A minibinder against a helical site on an inhibitor of apoptosis protein

The target was death-associated inhibitor of apoptosis 1-like from Anneissia japonica, possibly just one domain of it. The site was a largely helical surface, with aromatic and aliphatic side chains bordered by charged ones.

Target sequence: MQKEIMQRTATFPKFEDEEDRVKTFRYWPHDRPDGRSMSEAGFFYGGFEDNARCFFCGRSLCQWEPDDLPLSEHAEHGSSCLWLRRKTKETLISKIYFASEFGFDSDVIAKVVSDHLEKKGQVFSLTNE

Starting binder, 69 residues: MSKVIRLILEFIKSLLSGDQEGAAKLLFEILDHFTKSQMEKFKELMKKIDPNSHEEIREFLEEIEEMLQ

Computed backbone of the complex, before any changes:
Amino acid sequence: MQKEIMQRTATFPKFEDEEDRVKTFRYWPHDRPDGRSMSEAGFFYGGFEDNARCFFCGRSLCQWEPDDLPLSEHAEHGSSCLWLRRKTKETLISKIYFASEFGFDSDVIAKVVSDHLEKKGQVFSLTNE
Amino acid sequence: MSKVIRLILEFIKSLLSGDQEGAAKLLFEILDHFTKSQMEKFKELMKKIDPNSHEEIREFLEEIEEMLQ
């Protein structure tokens, strides 16, 4: 219980379960991105055009294209979402393990990760002036 | 030609040229397009090919395209 000091309240707690989010995409107007991939990125569908909202931060994104990666779009537009930060960290860790198993040296992987994190910080710097 | 296939071709070229940092960057971008099971399939297929063989590369890319459909 006390271990949740960094926990923030979800804006839409009824959609905290990914499968409940998947159900909201029944009438989603796109074949891609599909409702499963949208749900994995934290989105649920409220039924208005192609607007999808994050269950945690409440951010709404629309005008989805077939090749959009929902988690990447959320990350690009939702930098203050704590759920997204956790999800993005888990994804990055998975990629690090994969690259290590593939045979890349740890120094090379660290450089790529460092450059990736600088790009995210650079985007924030531009928006914060 | 799909964006993922272009990324994979550039990844192979980077490996052959010895550009380890470039290859790792491309790998990170490629992995964003795969599910976990597709990532494992990609790794297995890559281990089997001779990256200097155009025919093996072509067959590999056909398998990747099939995997993505």

All structures and binding outcomes here were computed, and none was checked by experiment.

The binder's second helix supplied most of the starting interface. Its Leu27, Phe28 and Leu31 met a hydrophobic surface that included target Phe98, Phe102, Phe104 and Val112, while its Lys25 and Asp32 formed salt bridges with target Asp115 and Lys95, respectively. The first and third helices added contacts around the same phenylalanines. Each mutant was made from the current lead and compared with it, beginning with this design.

With Glu21→Leu/Phe28→Met, binding was predicted to be severely compromised. In the current lead, binder Phe28 lay against target Lys95, Ile96, Val112 and Val113, and binder Glu21 sat near the like charge of target Asp115. Leucine would remove that repulsion, but flexible methionine may have been a poor substitute for a broad, rigid ring. The mutant could not be placed reliably on the target, so this remained an inference.

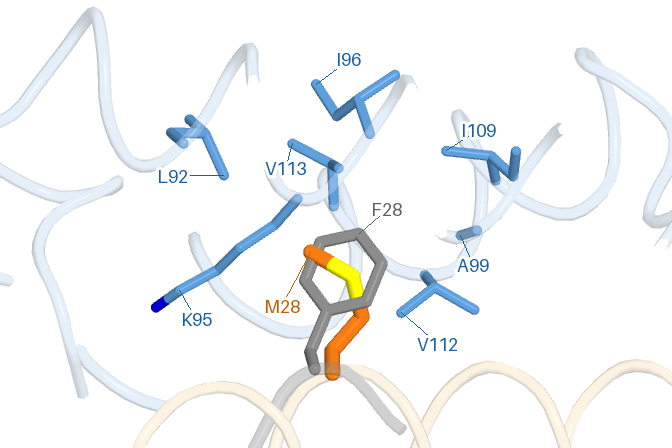
Binder Phe28→Met, with the old side chain in gray, the new one in orange and target residues including Lys95, Ile96, Val112 and Val113 in blue. Here and below, any dashes link polar atoms that lie close in one sampled model; the text follows the consensus of the predictions, so the two can differ.

Once Glu21→Asn/Leu31→Ala was engineered in, the target was expected to find the binder a looser partner. Binder Ala31 still reached target Lys95 but fell short of Phe98. Binder Asn21 left target Lys111 and only grazed Val108 and Val112, and binder Lys25 lost its salt bridge. Either edit could have been responsible.

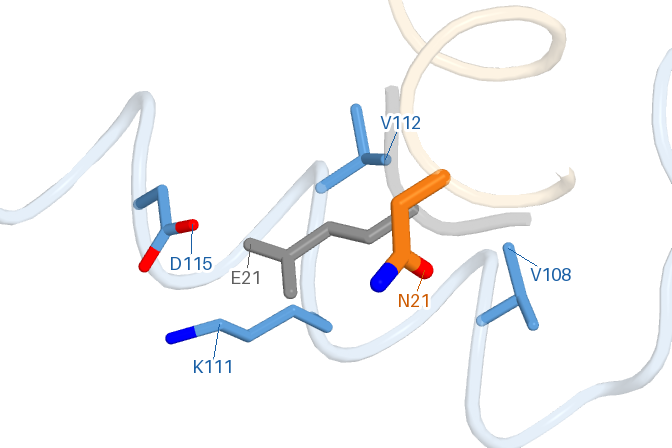
Binder Glu21→Asn beside target Val108, Lys111, Val112 and Asp115.

There was reason to expect that Gln20→Trp/His33→Met made binding much weaker. The original residues sat at opposite ends of the second helix, Gln20 against target Val108 and His33 against the target's loop residue Leu69. Tryptophan may have been too bulky, but there was no trustworthy model of the complex to show the cause.

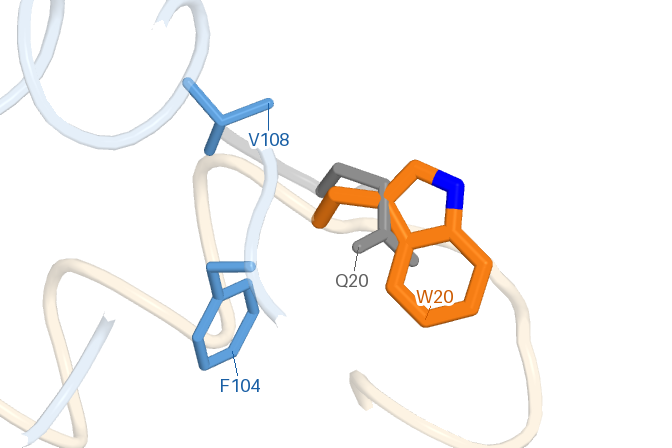
Binder Gln20→Trp with target Phe104 and Val108.

My read on Ala24→Tyr/Phe28→Ser was a large loss in predicted affinity. No dependable binding arrangement emerged. The pair put a large ring where binder Ala24 had met target Phe104 and left a small polar group facing target Ile96 and Val113, so crowding and lost hydrophobic burial were both plausible.

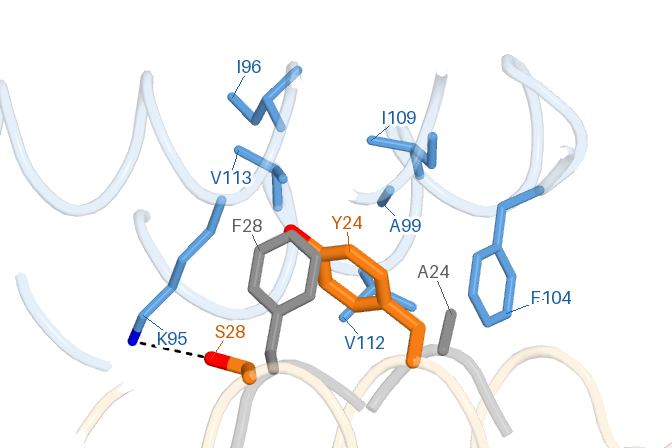
Binder Ala24→Tyr/Phe28→Ser among target Lys95, Ile96, Phe104, Val112 and Val113.

With Ala24→Leu/Lys25→Tyr, predicted binding was essentially untouched. Binder Leu24 reached beyond target Phe104 to Val108, Ile109 and Val112. Meanwhile, binder Tyr25 replaced the salt bridge to target Asp115 with a hydrogen bond, and binder Phe28 lost touch with target Ile96. Gains and losses may have cancelled, and neither edit was kept.

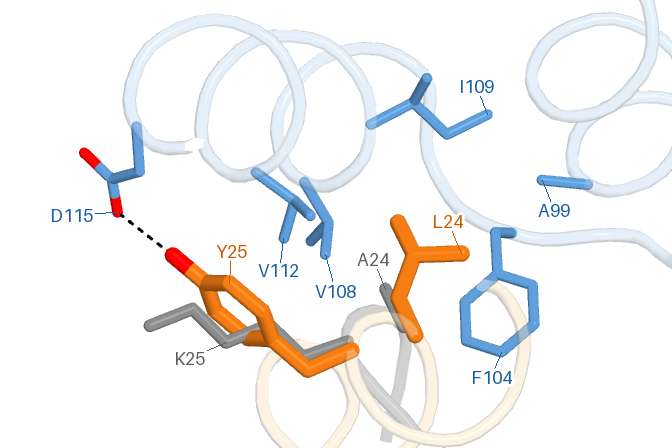
Binder Ala24→Leu/Lys25→Tyr with target Phe104, Val108, Ile109, Val112 and Asp115.

Engineering in Phe11→Leu/Leu27→Ile was predicted to give the target a looser partner. On the binder's first helix, Phe11 had touched target Phe102 and Phe104, whereas the smaller leucine made no lasting contact. Binder Ile27 retained the target phenylalanines but lost Ala99. Shorter reach at 11 or altered branching at 27 could each have spoiled the fit.

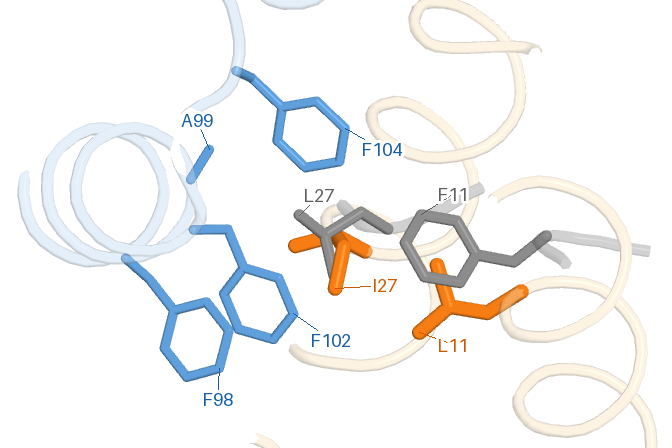
Binder Phe11→Leu/Leu27→Ile beside target Phe98, Ala99, Phe102 and Phe104.

There was reason to expect that Gln20→Ser/Ser37→Glu made binding neither stronger nor weaker. Binder Ser20 still met target Val108, and binder position 37, on the third helix, had no persistent partner before or after. The starting design remained the current lead.

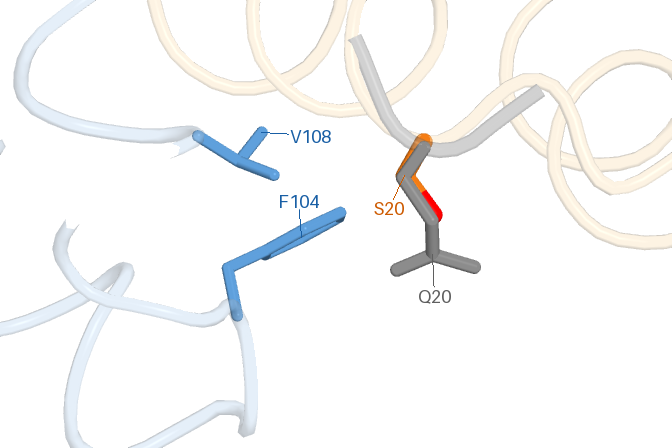
Binder Gln20→Ser near target Phe104 and Val108.

I read Glu21→Ala/Phe28→Leu/Leu31→Phe as a steep drop in computed affinity. In effect, the binder's ring moved from position 28 to position 31, which had faced target Lys95 and Phe98. Both positions stayed hydrophobic, so shape may have mattered more than greasiness, although the mutant's placement was too uncertain to tell and the edit at 21 could have contributed.

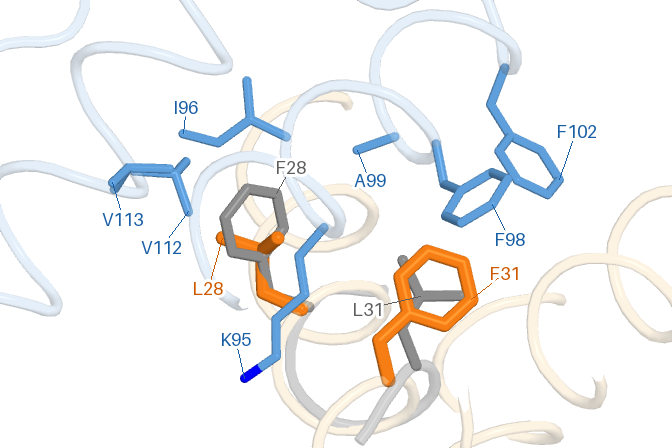
Binder Phe28→Leu/Leu31→Phe among target Lys95, Ile96, Phe98, Val112 and Val113.

With Leu27→Tyr/Phe28→Tyr, binding was expected to be badly compromised. The modelling gave no convincing complex. Both binder positions had faced mostly nonpolar target surface, including Ala99 and Val113, where tyrosines would probably need extra room and bury their hydroxyls without partners.

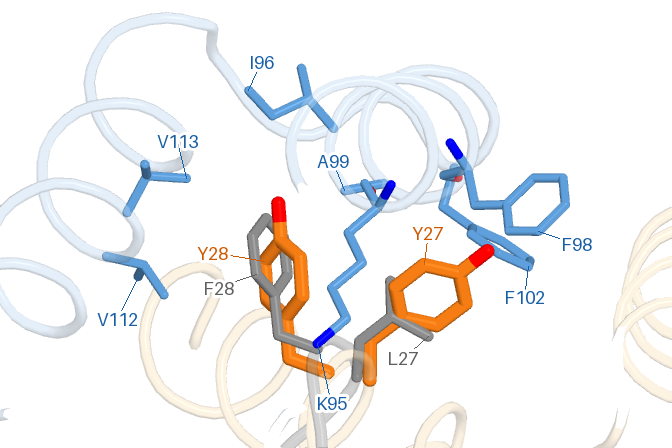
Binder Leu27→Tyr/Phe28→Tyr with target Ile96, Phe98, Ala99, Phe102 and Val113.

Given Phe28→Asn/Met39→Trp/Lys43→Met, the target was predicted to find the binder a far looser partner. The new contacts could not be assigned with confidence. The edits put a polar amide at binder position 28, added bulk beside target Phe98 and removed the charge with which binder Lys43 had paired with target Glu101. Any of these might have hurt.

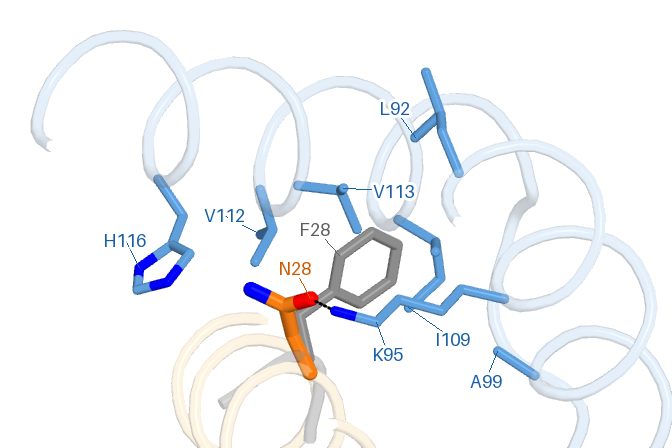
Binder Phe28→Asn near target Leu92, Lys95, Ala99, Val112 and Val113.

There were grounds to expect that Leu15→Met/Leu27→Ile made binding weaker. Met15, on the binder's first helix, preserved the contact with target Phe104, but binder Ile27 held only target Phe98, giving up Ala99, Phe102 and Phe104. Both Ile27 mutants thus lost target Ala99, suggesting that a β-branched side chain fitted poorly, though this edit was never made alone.

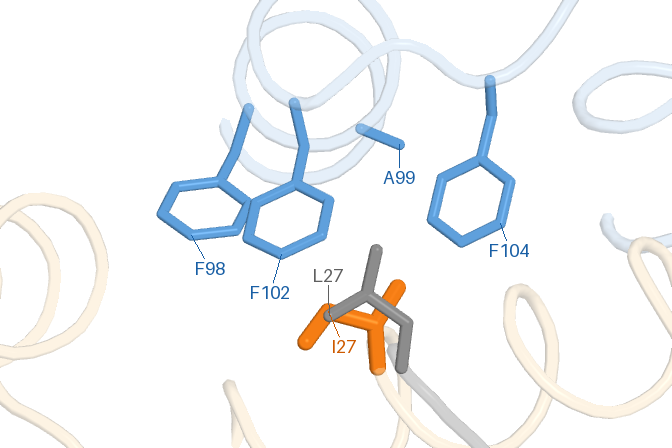
Binder Leu27→Ile with target Phe98, Ala99, Phe102 and Phe104.

My read on Ser37→Glu/Lys43→Arg was a gain in predicted affinity, and this mutant became the current lead. Binder Arg43 kept lysine's contact with target Phe98 and its salt bridge to Glu101, while binder Glu37 found no regular partner. The binder's loop residue Thr35 also settled against target Arg36, Ser37 and Glu40. Arginine's flat, charged group suits a spot offering both a ring and a carboxylate, and Ser37→Glu had earlier been part of a neutral pair. That made arginine the likelier contributor without isolating it.

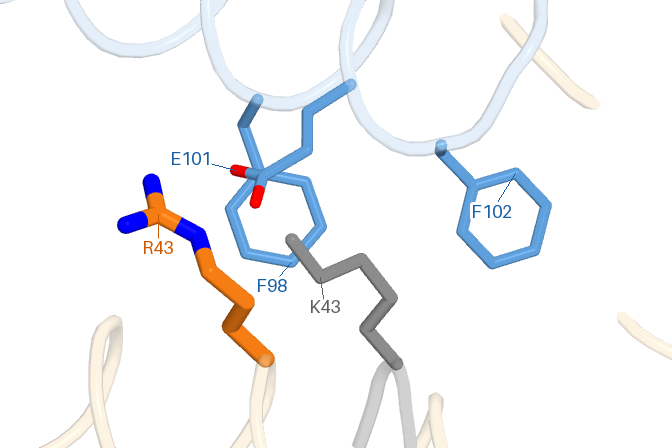
Binder Lys43→Arg beside target Phe98, Glu101 and Phe102.

With Met39→Gln/Ser53→Asn, binding was predicted to improve, and both edits were carried forward. In the current lead, binder Met39 had only brushed target Ser94 and Phe98, and glutamine did the same. Binder position 53 lay in a loop and engaged the target in neither form. The contacts did not explain the gain.

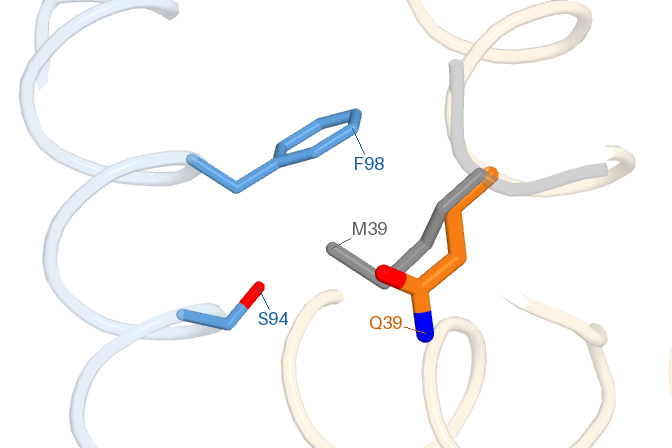
Binder Met39→Gln near target Ser94 and Phe98.

Once Phe11→Tyr/Leu31→Met/His33→Phe was built in, the target was expected to find the binder a tighter partner, and the current lead took all three edits. Binder Tyr11 kept target Phe104 but released Phe102, binder Met31 stayed against target Lys95 and Phe98, and binder Phe33 offered target Leu69 a more hydrophobic ring. Elsewhere, binder Phe28 gained a backbone hydrogen bond with target Lys95, binder Arg43 reached target Phe102, and binder Lys47 formed a salt bridge with target Glu101. The helices may have seated better overall, but no single edit could take the credit.

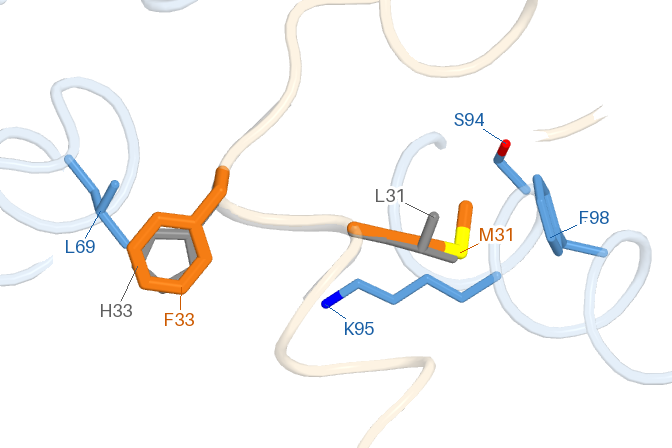
Binder Leu31→Met/His33→Phe with target Leu69, Ser94, Lys95 and Phe98.

There was reason to expect that Arg43→Met/Met46→Phe made binding far weaker. On the third helix, Met43 touched the same target residues as arginine but could not form the salt bridge to Glu101, and binder Phe46 stayed on target Phe102. Other contacts shifted, with binder Leu27 and Phe42 moving from target Phe98 to Phe102 and binder Phe28 losing target Ile96. The missing charge, the stiffer ring or both may have displaced the binder.

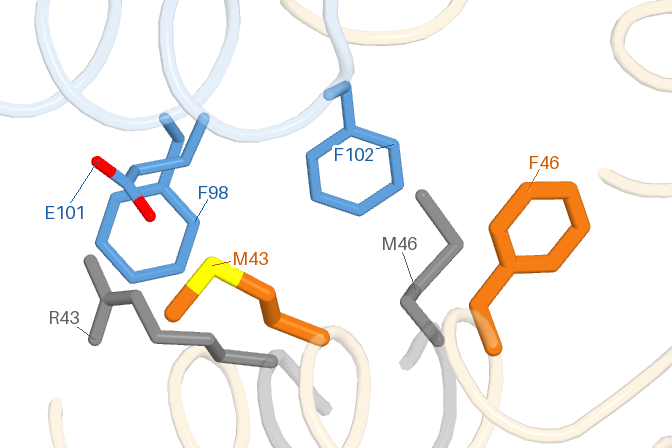
Binder Arg43→Met/Met46→Phe beside target Phe98, Glu101 and Phe102.

I read Tyr11→Phe/Gln20→Ser/Leu45→Lys as a large loss in modelled affinity. Binder Phe11 and Leu27 regained target Phe102, but binder Ser20 lacked glutamine's reach to target Phe104. Binder Thr35 came away from the target, and binder Glu40 approached the like charge of target Glu101. Position 45 had no consistent target contact in either form, so lysine may have disturbed the binder's own helical bundle, though its effect could not be separated from the others.

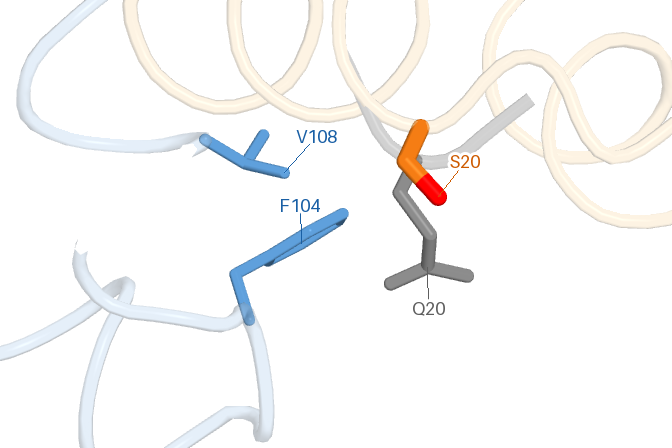
Binder Gln20→Ser with target Phe104 and Val108.

The best design overall therefore carried Phe11→Tyr/Leu31→Met/His33→Phe/Ser37→Glu/Met39→Gln/Lys43→Arg/Ser53→Asn. Its interface was modelled with confidence, and it was predicted to bind far better than the start.

Final sequence: MSKVIRLILEYIKSLLSGDQEGAAKLLFEIMDFFTKEQQEKFRELMKKIDPNNHEEIREFLEEIEEMLQ

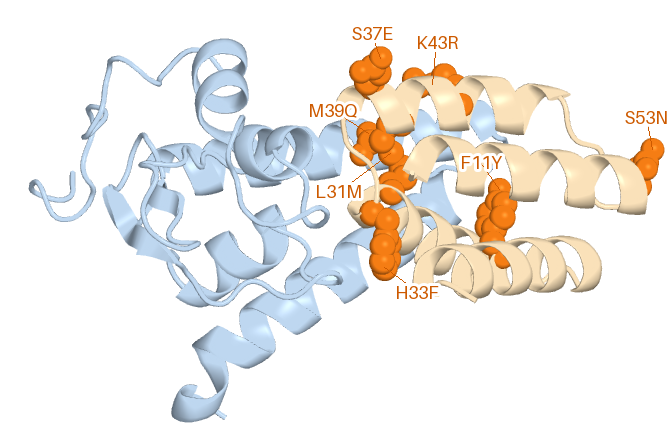
The whole final complex, with the target in pale blue, the binder in pale orange and side chains that differ from the start as orange spheres.

For this target, the predictions favored a closely shaped hydrophobic face on the binder's second helix. That meant leucine at 27 against target Phe98 and Ala99, phenylalanine at 28 against target Lys95, Ile96, Val112 and Val113, and methionine or leucine at 31, long enough to reach target Phe98. In the best design, binder Tyr11 and Leu15 covered target Phe104, binder Met46 met target Phe102, and binder Phe33 and Thr35 extended the interface to target Leu69 and the helix bearing Arg36. Complementary charges lined the edges, with binder Arg43 and Lys47 facing target Glu101, binder Lys25 facing target Asp115, and binder Asp32 facing target Lys95.

Because edits always came in groups, the cautions were inferences too. Serine at binder position 20 was tolerated in one setting, as was leucine at 24 alongside tyrosine at 25. The predictions argued most consistently against replacing binder Phe28, since every mutant that did so fared far worse. They also disfavored combinations that put isoleucine or tyrosine at 27, shortened 11 or 31, placed tryptophan at 20, removed the positive charge at 43, or introduced one at 45.